# Reading an antibody interface, one edit at a time

The target is a bacterial peptidase S24/S26A/S26B/S26C domain-containing protein.

Target sequence (residues written without a prefix): MLGKSKTYVLRVKGDSMIEDSVQDGDFIIVEEKNTANNGEMVIAMLNENEVTLKRYYREKDKIRLQPANQNLKPIFVQEENVKIQGIVIGLLRKFK

Starting antibody Fv (H: for heavy, L: for light, each chain numbered sequentially): VH: EVQLVQSGAEVKKPGESLKISCKGSGYTFTKGSIGWVRQMPGKGLEWMGIISPAKDETRYSPSFQGQVTISADKSITTAYLQWSSLKASDTAMYYCARENMYGSLAYWGQGTLVTVSS VL: DIVMTQTPLSSPVTLGQPASISCRSSQSLDPYNDVNFLSWLQQRPGQPPRLLIYDADTRNSGVPDRFSGSGAGTDFTLKISRVEAEDVGVYYCMQYKDDPLTFGGGTKVEIK

Folding the sequences together gives this model.
Amino acid sequence: MLGKSKTYVLRVKGDSMIEDSVQDGDFIIVEEKNTANNGEMVIAMLNENEVTLKRYYREKDKIRLQPANQNLKPIFVQEENVKIQGIVIGLLRKFK
Amino acid sequence: EVQLVQSGAEVKKPGESLKISCKGSGYTFTKGSIGWVRQMPGKGLEWMGIISPAKDETRYSPSFQGQVTISADKSITTAYLQWSSLKASDTAMYYCARENMYGSLAYWGQGTLVTVSS
Amino acid sequence: DIVMTQTPLSSPVTLGQPASISCRSSQSLDPYNDVNFLSWLQQRPGQPPRLLIYDADTRNSGVPDRFSGSGAGTDFTLKISRVEAEDVGVYYCMQYKDDPLTFGGGTKVEIK
């Protein structure tokens, strides 16, 4: 039996995941977790004060945070500089 | 502001022990690995090794494995470079440097000059 | 160990003219086909090294835009578009793909 996972909603700022159809101003539904599997879309904190929305990949000695935007480079960071805050499990978009 | 402040210059004789320090401030000590870099007089830069306080892990360049000890004390945010028995060939400038989150050596101490002579 | 080879060893440059420094690695520094794990450091006389460029082409904070990095794989270039008196010093490339981290032999930039 899995433990209870808390879920919360965030408003998206920016276009780093635009090629995965997540637009600036969308609302994302986030399951609170501190770990991620490769390929999951995550909310991650960098340097304890910068929050980013990217796809997560564990490489040998680094974490790759992959944007879905061909104009942006992936971010390769040391594991100790990344804190996973949650996994994106849904998308809400308001048209008004 | 990230700062690395190293202990002062040392004049030693061969065979003596030495421990020099690098105190970090302006960041969470476990969020950045501290490396040590040697620069012999008039020469280039040599990576000696690195300590990850988050992982309690020390890695050495093969050229320095068994020659020095790198350690850290998280409670006072300080890394150390240590010799049990100095040689005249250890005369050099020693820098500590902290990795940024991308793994590059972005923050550098002012250096500690170690002179070993009879 | 990844060997880093810099050319030239010395680059005397007329004030206000460009300078170009080359660095070649014995192995590709781009293991994921996205980012090159290469830095450029500046060491002014009597000072510790200073990070200029990381990930081959990303300027570190506070570094003037006359410094630019380019290249990929095994071949990299640092360019100074207009050399100023304060740019005198020794420049090193450094790879951080694999342990041990290794540096190029350095390029001395000086005003002629």

Every structure and outcome here comes from prediction rather than measurement.

## 1. H:Lys55 to Tyr and L:Tyr32 to Ala

The starting design is the first parent, the best design so far. Its H:Lys55 grazes Glu80, while L:Tyr32 rests against Glu59 and Phe76. Carrying both edits, the candidate is predicted to be a far weaker binder than the parent. No reliable pose emerges. Losing the aromatic contact with Phe76 is a plausible cause, but neither edit is tested alone.

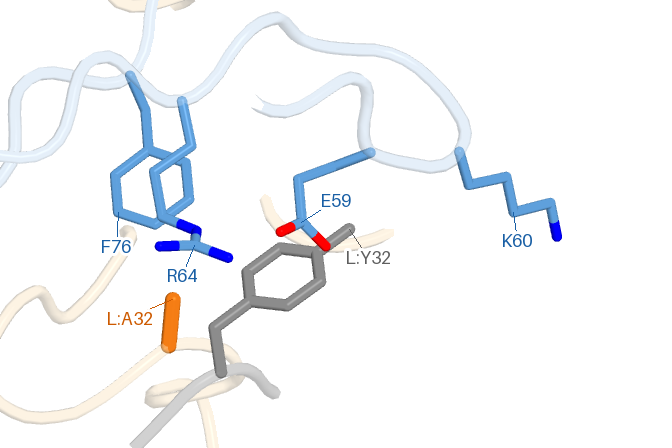
L:Tyr32 to Ala near Glu59 and Phe76, with the old side chain gray, the new one orange and target residues blue. The close-ups each come from a single predicted structure, whose polar contacts are dashed; a bond that most other predictions lack is treated as absent in the text.

## 2. H:Met101 to Asn and L:Phe37 to Tyr

H:Met101, in CDR-H3, nestles against Asn47, Val77 and Asn81 and pairs backbones with Gln78. L:Phe37 contacts Lys62 and Phe76. Given these edits, the antibody is expected to bind far worse. Its placement becomes uncertain, perhaps because both edits add polarity where nonpolar side chains fitted.

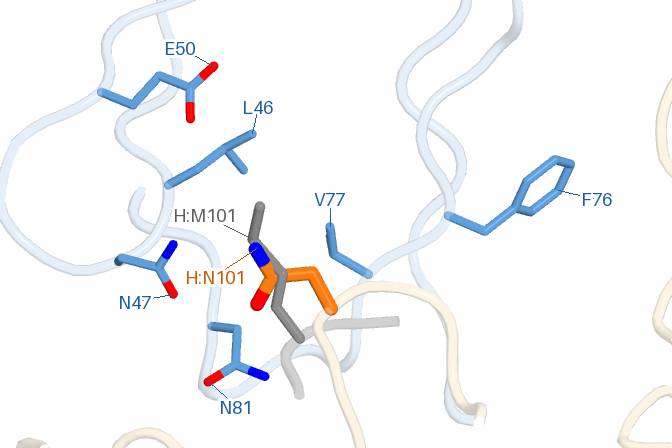
H:Met101 to Asn among Asn47, Val77 and Asn81.

## 3. H:Asn100 to Thr

This CDR-H3 asparagine only brushes Gln78. With threonine here, the modelled interaction is strongly disfavoured. There is no dependable pose, and so faint a contact cannot explain the loss. Asparagine may support a loop shape that the branched threonine disturbs.

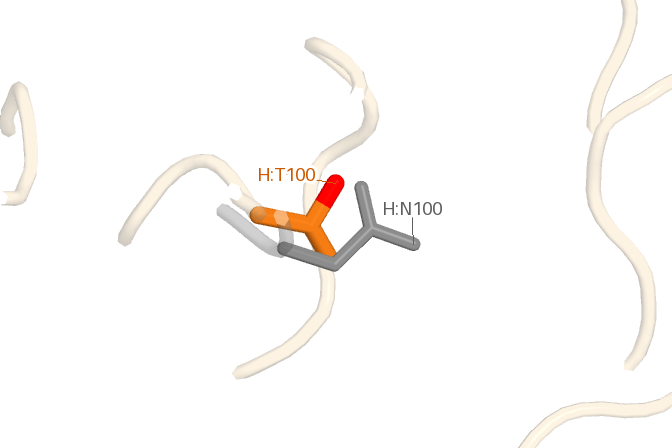
H:Asn100 to Thr, with no target residue near enough to draw.

## 4. H:Met101 to Val and H:Tyr102 to Ala

Both old side chains lean on Val77, and the H:Tyr102 backbone hydrogen-bonds to Lys62. The pair is worth a look because it severely impairs predicted binding. No convincing complex forms. Shortening both residues probably strips away packing around Val77, though their shares cannot be separated.

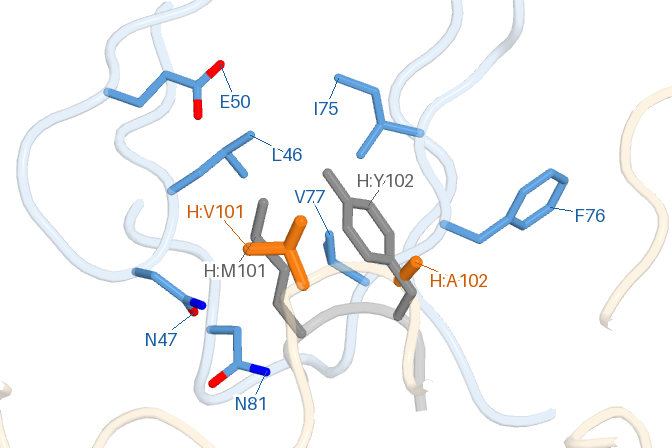
H:Met101 to Val and H:Tyr102 to Ala near Asn47, Ile75 and Val77.

## 5. H:Thr28 to Met and H:Lys55 to Ala

H:Thr28, in CDR-H1, has no lasting target contact, and H:Lys55, in CDR-H2, just reaches Glu80. The prediction suggests much poorer binding, with no settled pose. As in candidate 1, a positive charge disappears beside an acidic loop, which may matter, but another edit again accompanies it.

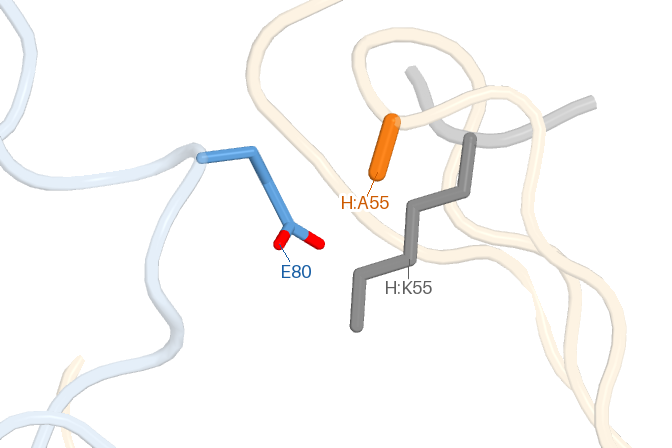
H:Lys55 to Ala beside Glu80.

## 6. H:Lys55 to Tyr and L:Tyr32 to Lys

These edits replace the lysine near Glu80 and the ring against Glu59 and Phe76. With both, the antibody is expected to be much weaker than the parent. Its pose is unresolved. The new lysine could in principle attract Glu59, but apparently cannot offset what the pair removes.

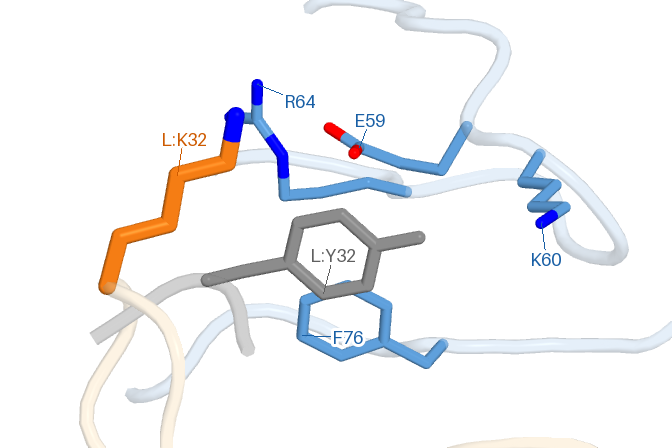
L:Tyr32 to Lys near Glu59, Arg64 and Phe76.

## 7. H:Thr30 to Ser

H:Thr30, in CDR-H1, skims Glu80. Given serine, the antibody is predicted to bind about as well, and the parent stays. The glancing contact persists, suggesting that threonine's methyl group contributes little.

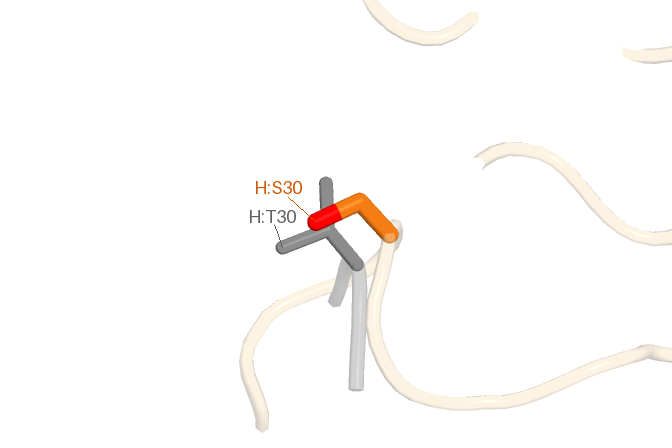
H:Thr30 to Ser, with no target residue within drawing range.

## 8. H:Ser33 to Met

This small CDR-H1 residue lies at the fringe of Glu80. Under the methionine variant, the computed interaction is disfavoured. No trustworthy pose is available, but a long nonpolar chain seems a poor partner for a carboxylate.

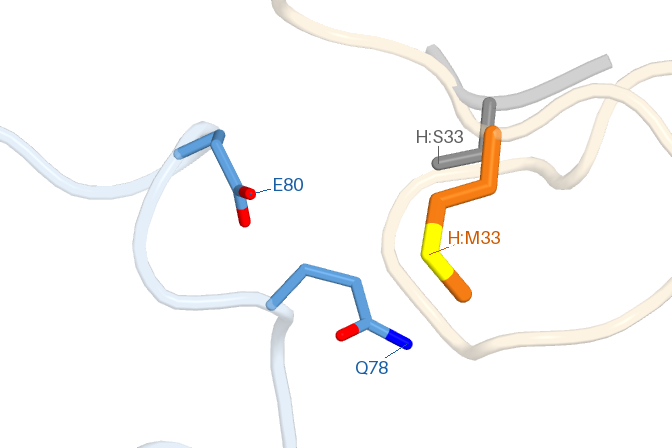
H:Ser33 to Met beside Gln78 and Glu80.

## 9. L:Asp34 to Asn

L:Asp34, in CDR-L1, sits against Pro74. This edit is informative because it hardly moves predicted binding, and it is not kept. The similarly shaped asparagine preserves the contact, so the negative charge appears dispensable.

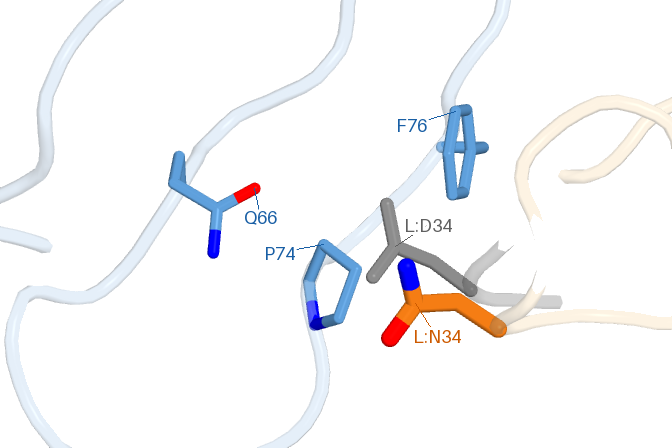
L:Asp34 to Asn near Pro74 and Phe76.

## 10. H:Glu99 to Thr

H:Glu99, in CDR-H3, hydrogen-bonds to Gln78. Modelling the edit suggests better binding, and this candidate becomes the parent. Threonine makes no consistent target contact, so contacts do not explain the gain. Removing a negative charge near Glu79 and Glu80 may ease repulsion.

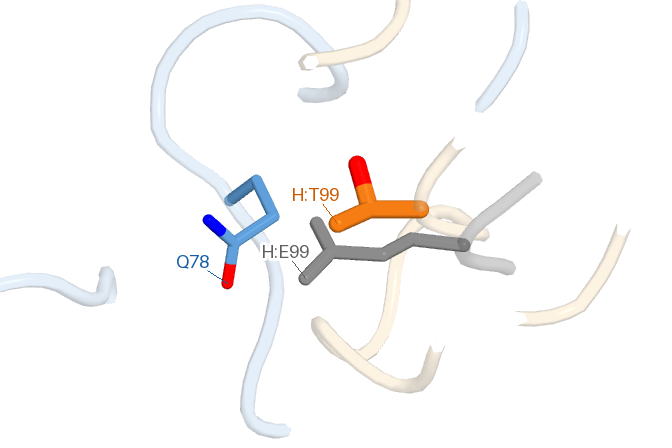
H:Glu99 to Thr beside Gln78.

## 11. L:Asp34 to Gly and L:Asp99 to Tyr

L:Asp34 touches Pro74, while L:Asp99, in CDR-L3, has no regular target partner. Carrying both edits, the antibody is predicted to be stronger than the parent, and both go forward.

L:Gly34 grazes Lys73, and L:Tyr99 lies against Asp61. Elsewhere, H:Arg59 gains a salt bridge to Asp61, H:Met101 reaches Leu46 and L:Tyr32 meets Arg64, while H:Tyr102 loses its backbone bond to Lys62. Swapping an acid for a ring near Asp61 plausibly helps, but the credit belongs to the pair.

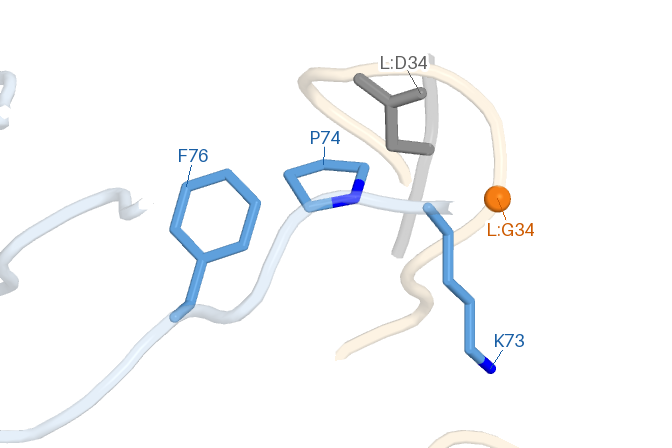
L:Asp34 to Gly near Lys73, Pro74 and Phe76.

## 12. H:Gly32 to Asp and H:Gly103 to Asp

These glycines, in CDR-H1 and CDR-H3, lightly touch Glu80 and Gln78 respectively. If both become aspartate, the antibody is expected to bind much worse. The model finds no reliable arrangement. Either edit could crowd the interface, strain a loop or repel the target's glutamates.

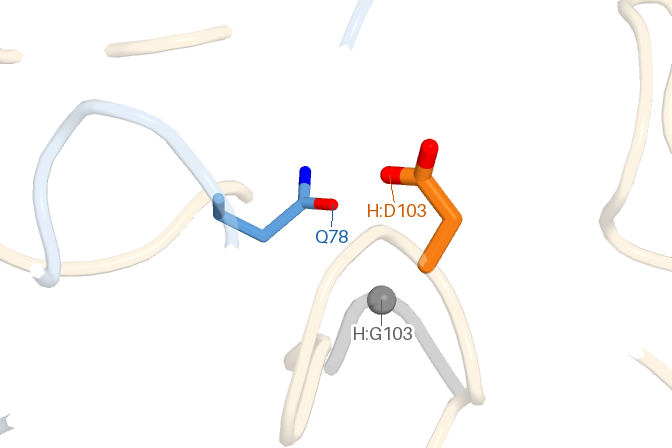
H:Gly103 to Asp beside Gln78, overlaid on the parent's pose.

## 13. H:Met101 to Thr

H:Met101 now contacts Leu46, Asn47, Val77 and Asn81. With threonine, the predicted interaction is disfavoured. It hydrogen-bonds to Asn47 and retains Val77, Asn81 and the backbone pairing with Gln78, but misses Leu46. The salt bridge from L:Asp55 to Lys73 also goes. Methionine's nonpolar reach seems valuable, consistent with candidates 2 and 4.

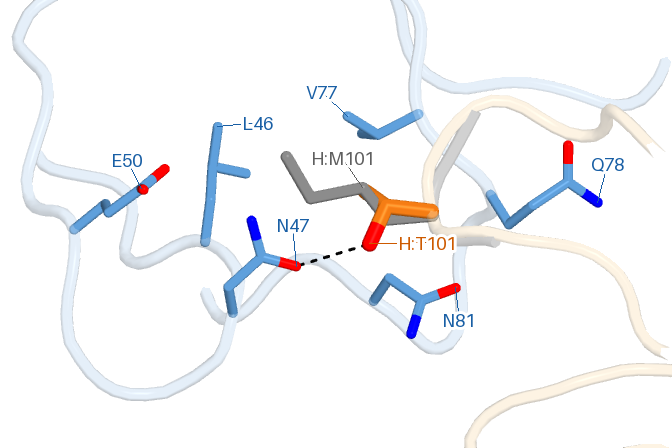
H:Met101 to Thr among Leu46, Asn47, Val77 and Asn81.

## 14. H:Gly103 to Asn and L:Tyr32 to Asp

H:Gly103 brushes Gln78. L:Tyr32 hydrogen-bonds to Glu59 and lies against it, Arg64 and Phe76. This pair deserves attention because it sharply impairs modelled binding.

H:Asn103 hydrogen-bonds to Gln78, but L:Asp32 drops out of contact. Despite new contacts elsewhere, H:Lys31 and H:Ser33 lose hydrogen bonds to Glu80, and H:Lys55 loses a salt bridge to Glu79. The missing ring, the added bulk or both may shift the antibody.

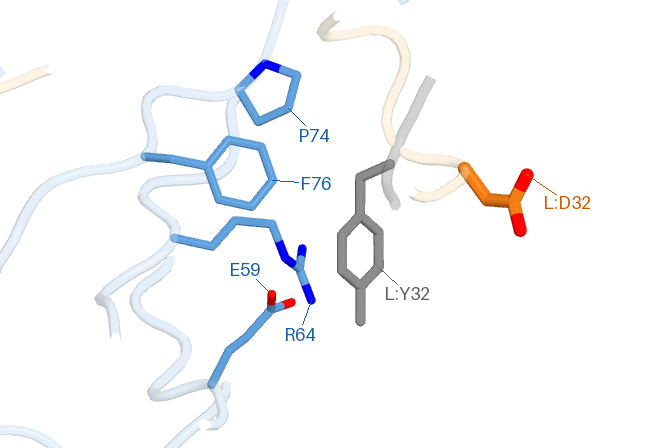
L:Tyr32 to Asp near Glu59, Arg64 and Phe76.

## 15. L:Lys97 to Gln

L:Lys97, in CDR-L3, makes marginal contact with Lys62. The calculation suggests essentially unchanged binding, so the parent stays. Glutamine's backbone hydrogen-bonds to Lys62, while L:Tyr32 loses its packing against Glu59. These small changes may cancel.

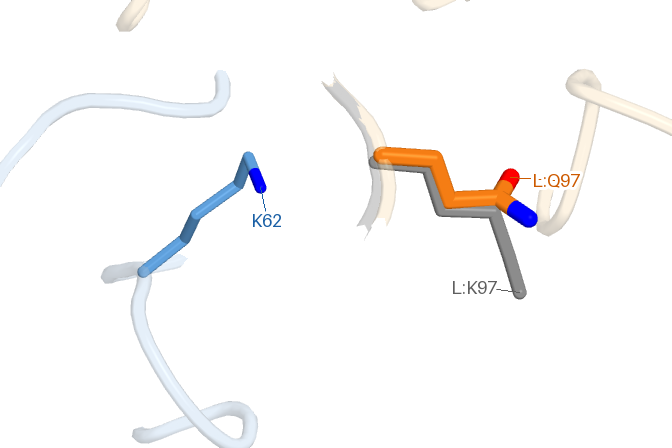
L:Lys97 to Gln beside Lys62.

## 16. H:Gly103 to Gln

The glycine skimming Gln78 now changes alone. Carrying glutamine, the candidate is predicted to be far weaker than the parent.

The new residue hydrogen-bonds to Lys62 and the Asp61 backbone and presses against Lys62 and Gln78. Other contacts appear too, but H:Ser33 loses its bond to Glu80, and salt bridges from H:Lys55 to Glu79 and L:Asp55 to Lys73 break. Together with candidates 12 and 14, this suggests that making room for a side chain here disturbs the wider fit.

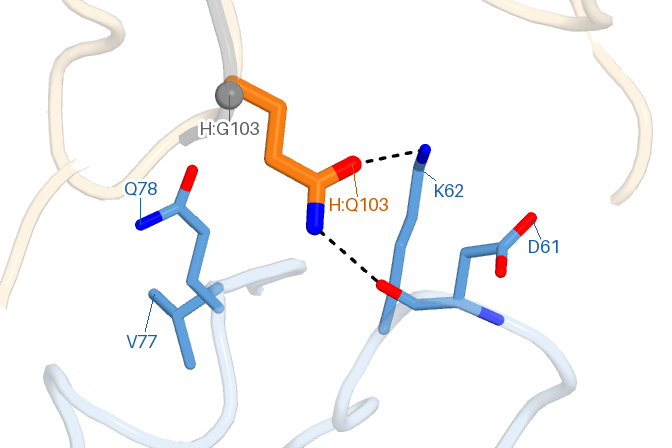
H:Gly103 to Gln among Asp61, Lys62 and Gln78.

## 17. H:Ser33 to Arg

In the current parent, H:Ser33 hydrogen-bonds to Glu80. Given arginine, the antibody is expected to bind better, and the edit is kept.

Arginine lies along Gln78 and Glu80, forming a salt bridge with the latter. H:Ser52 and H:Ala54 also engage Glu80, and H:Thr99 hydrogen-bonds to Gln78. Methionine's poorer result suggests that charge matters more than length, although it was tried on a different parent.

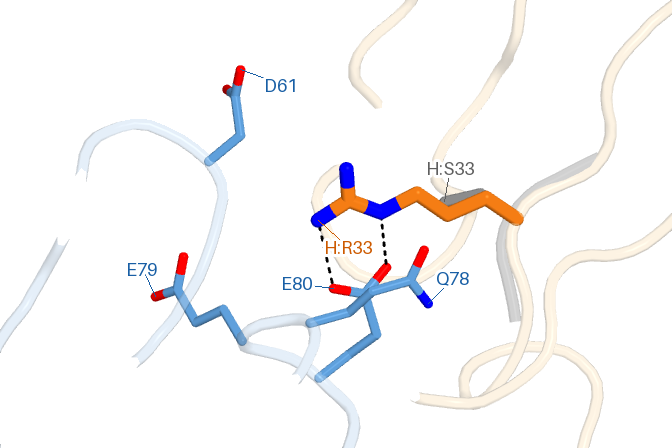
H:Ser33 to Arg near Gln78, Glu79 and Glu80.

## What this target wants

Candidate 17 is the overall best, combining H:Ser33 to Arg, H:Glu99 to Thr, L:Asp34 to Gly and L:Asp99 to Tyr. It is predicted to bind far better than the start, with a confidently modelled interface.

Final sequence: VH: EVQLVQSGAEVKKPGESLKISCKGSGYTFTKGRIGWVRQMPGKGLEWMGIISPAKDETRYSPSFQGQVTISADKSITTAYLQWSSLKASDTAMYYCARTNMYGSLAYWGQGTLVTVSS VL: DIVMTQTPLSSPVTLGQPASISCRSSQSLDPYNGVNFLSWLQQRPGQPPRLLIYDADTRNSGVPDRFSGSGAGTDFTLKISRVEAEDVGVYYCMQYKDYPLTFGGGTKVEIK

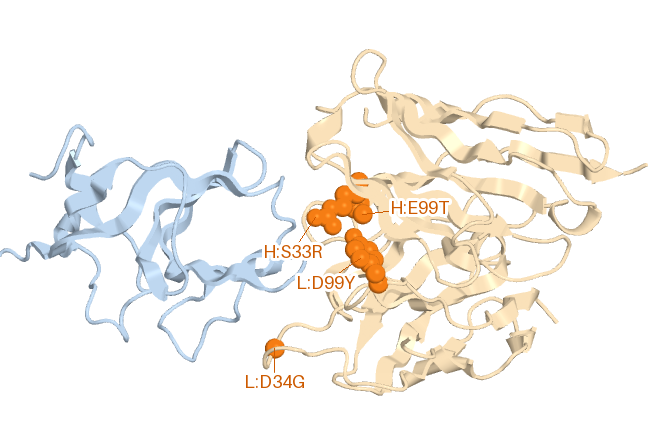
The whole final complex, with the target pale blue, the antibody pale orange and side chains that differ from the start as orange spheres.

Around Glu79 and Glu80, the predictions favour positive charge and hydrogen-bond donors. H:Arg33 and H:Lys55 supply salt bridges, supported by hydrogen bonds from H:Lys31 and H:Ser52. Beside Gln78, neutral H:Thr99 is preferred to glutamate.

Along the strand bearing Phe76 and Val77, they favour nonpolar and aromatic surfaces: the long H:Met101 and H:Tyr102 against Val77, and L:Tyr32, L:Val35 and L:Phe37 against Phe76. Only H:Met101 among these is tested alone. Nearby, H:Arg59 and L:Tyr99 meet Asp61, while L:Asp55 and the L:Gly34 backbone hold Lys73.

The predictions argue for keeping H:Asn100 and H:Gly103, and against shortening H:Met101, removing the interface rings or placing acids near the target's glutamates. Even an edit that adds hydrogen bonds can lower predicted binding when the surrounding contacts give way.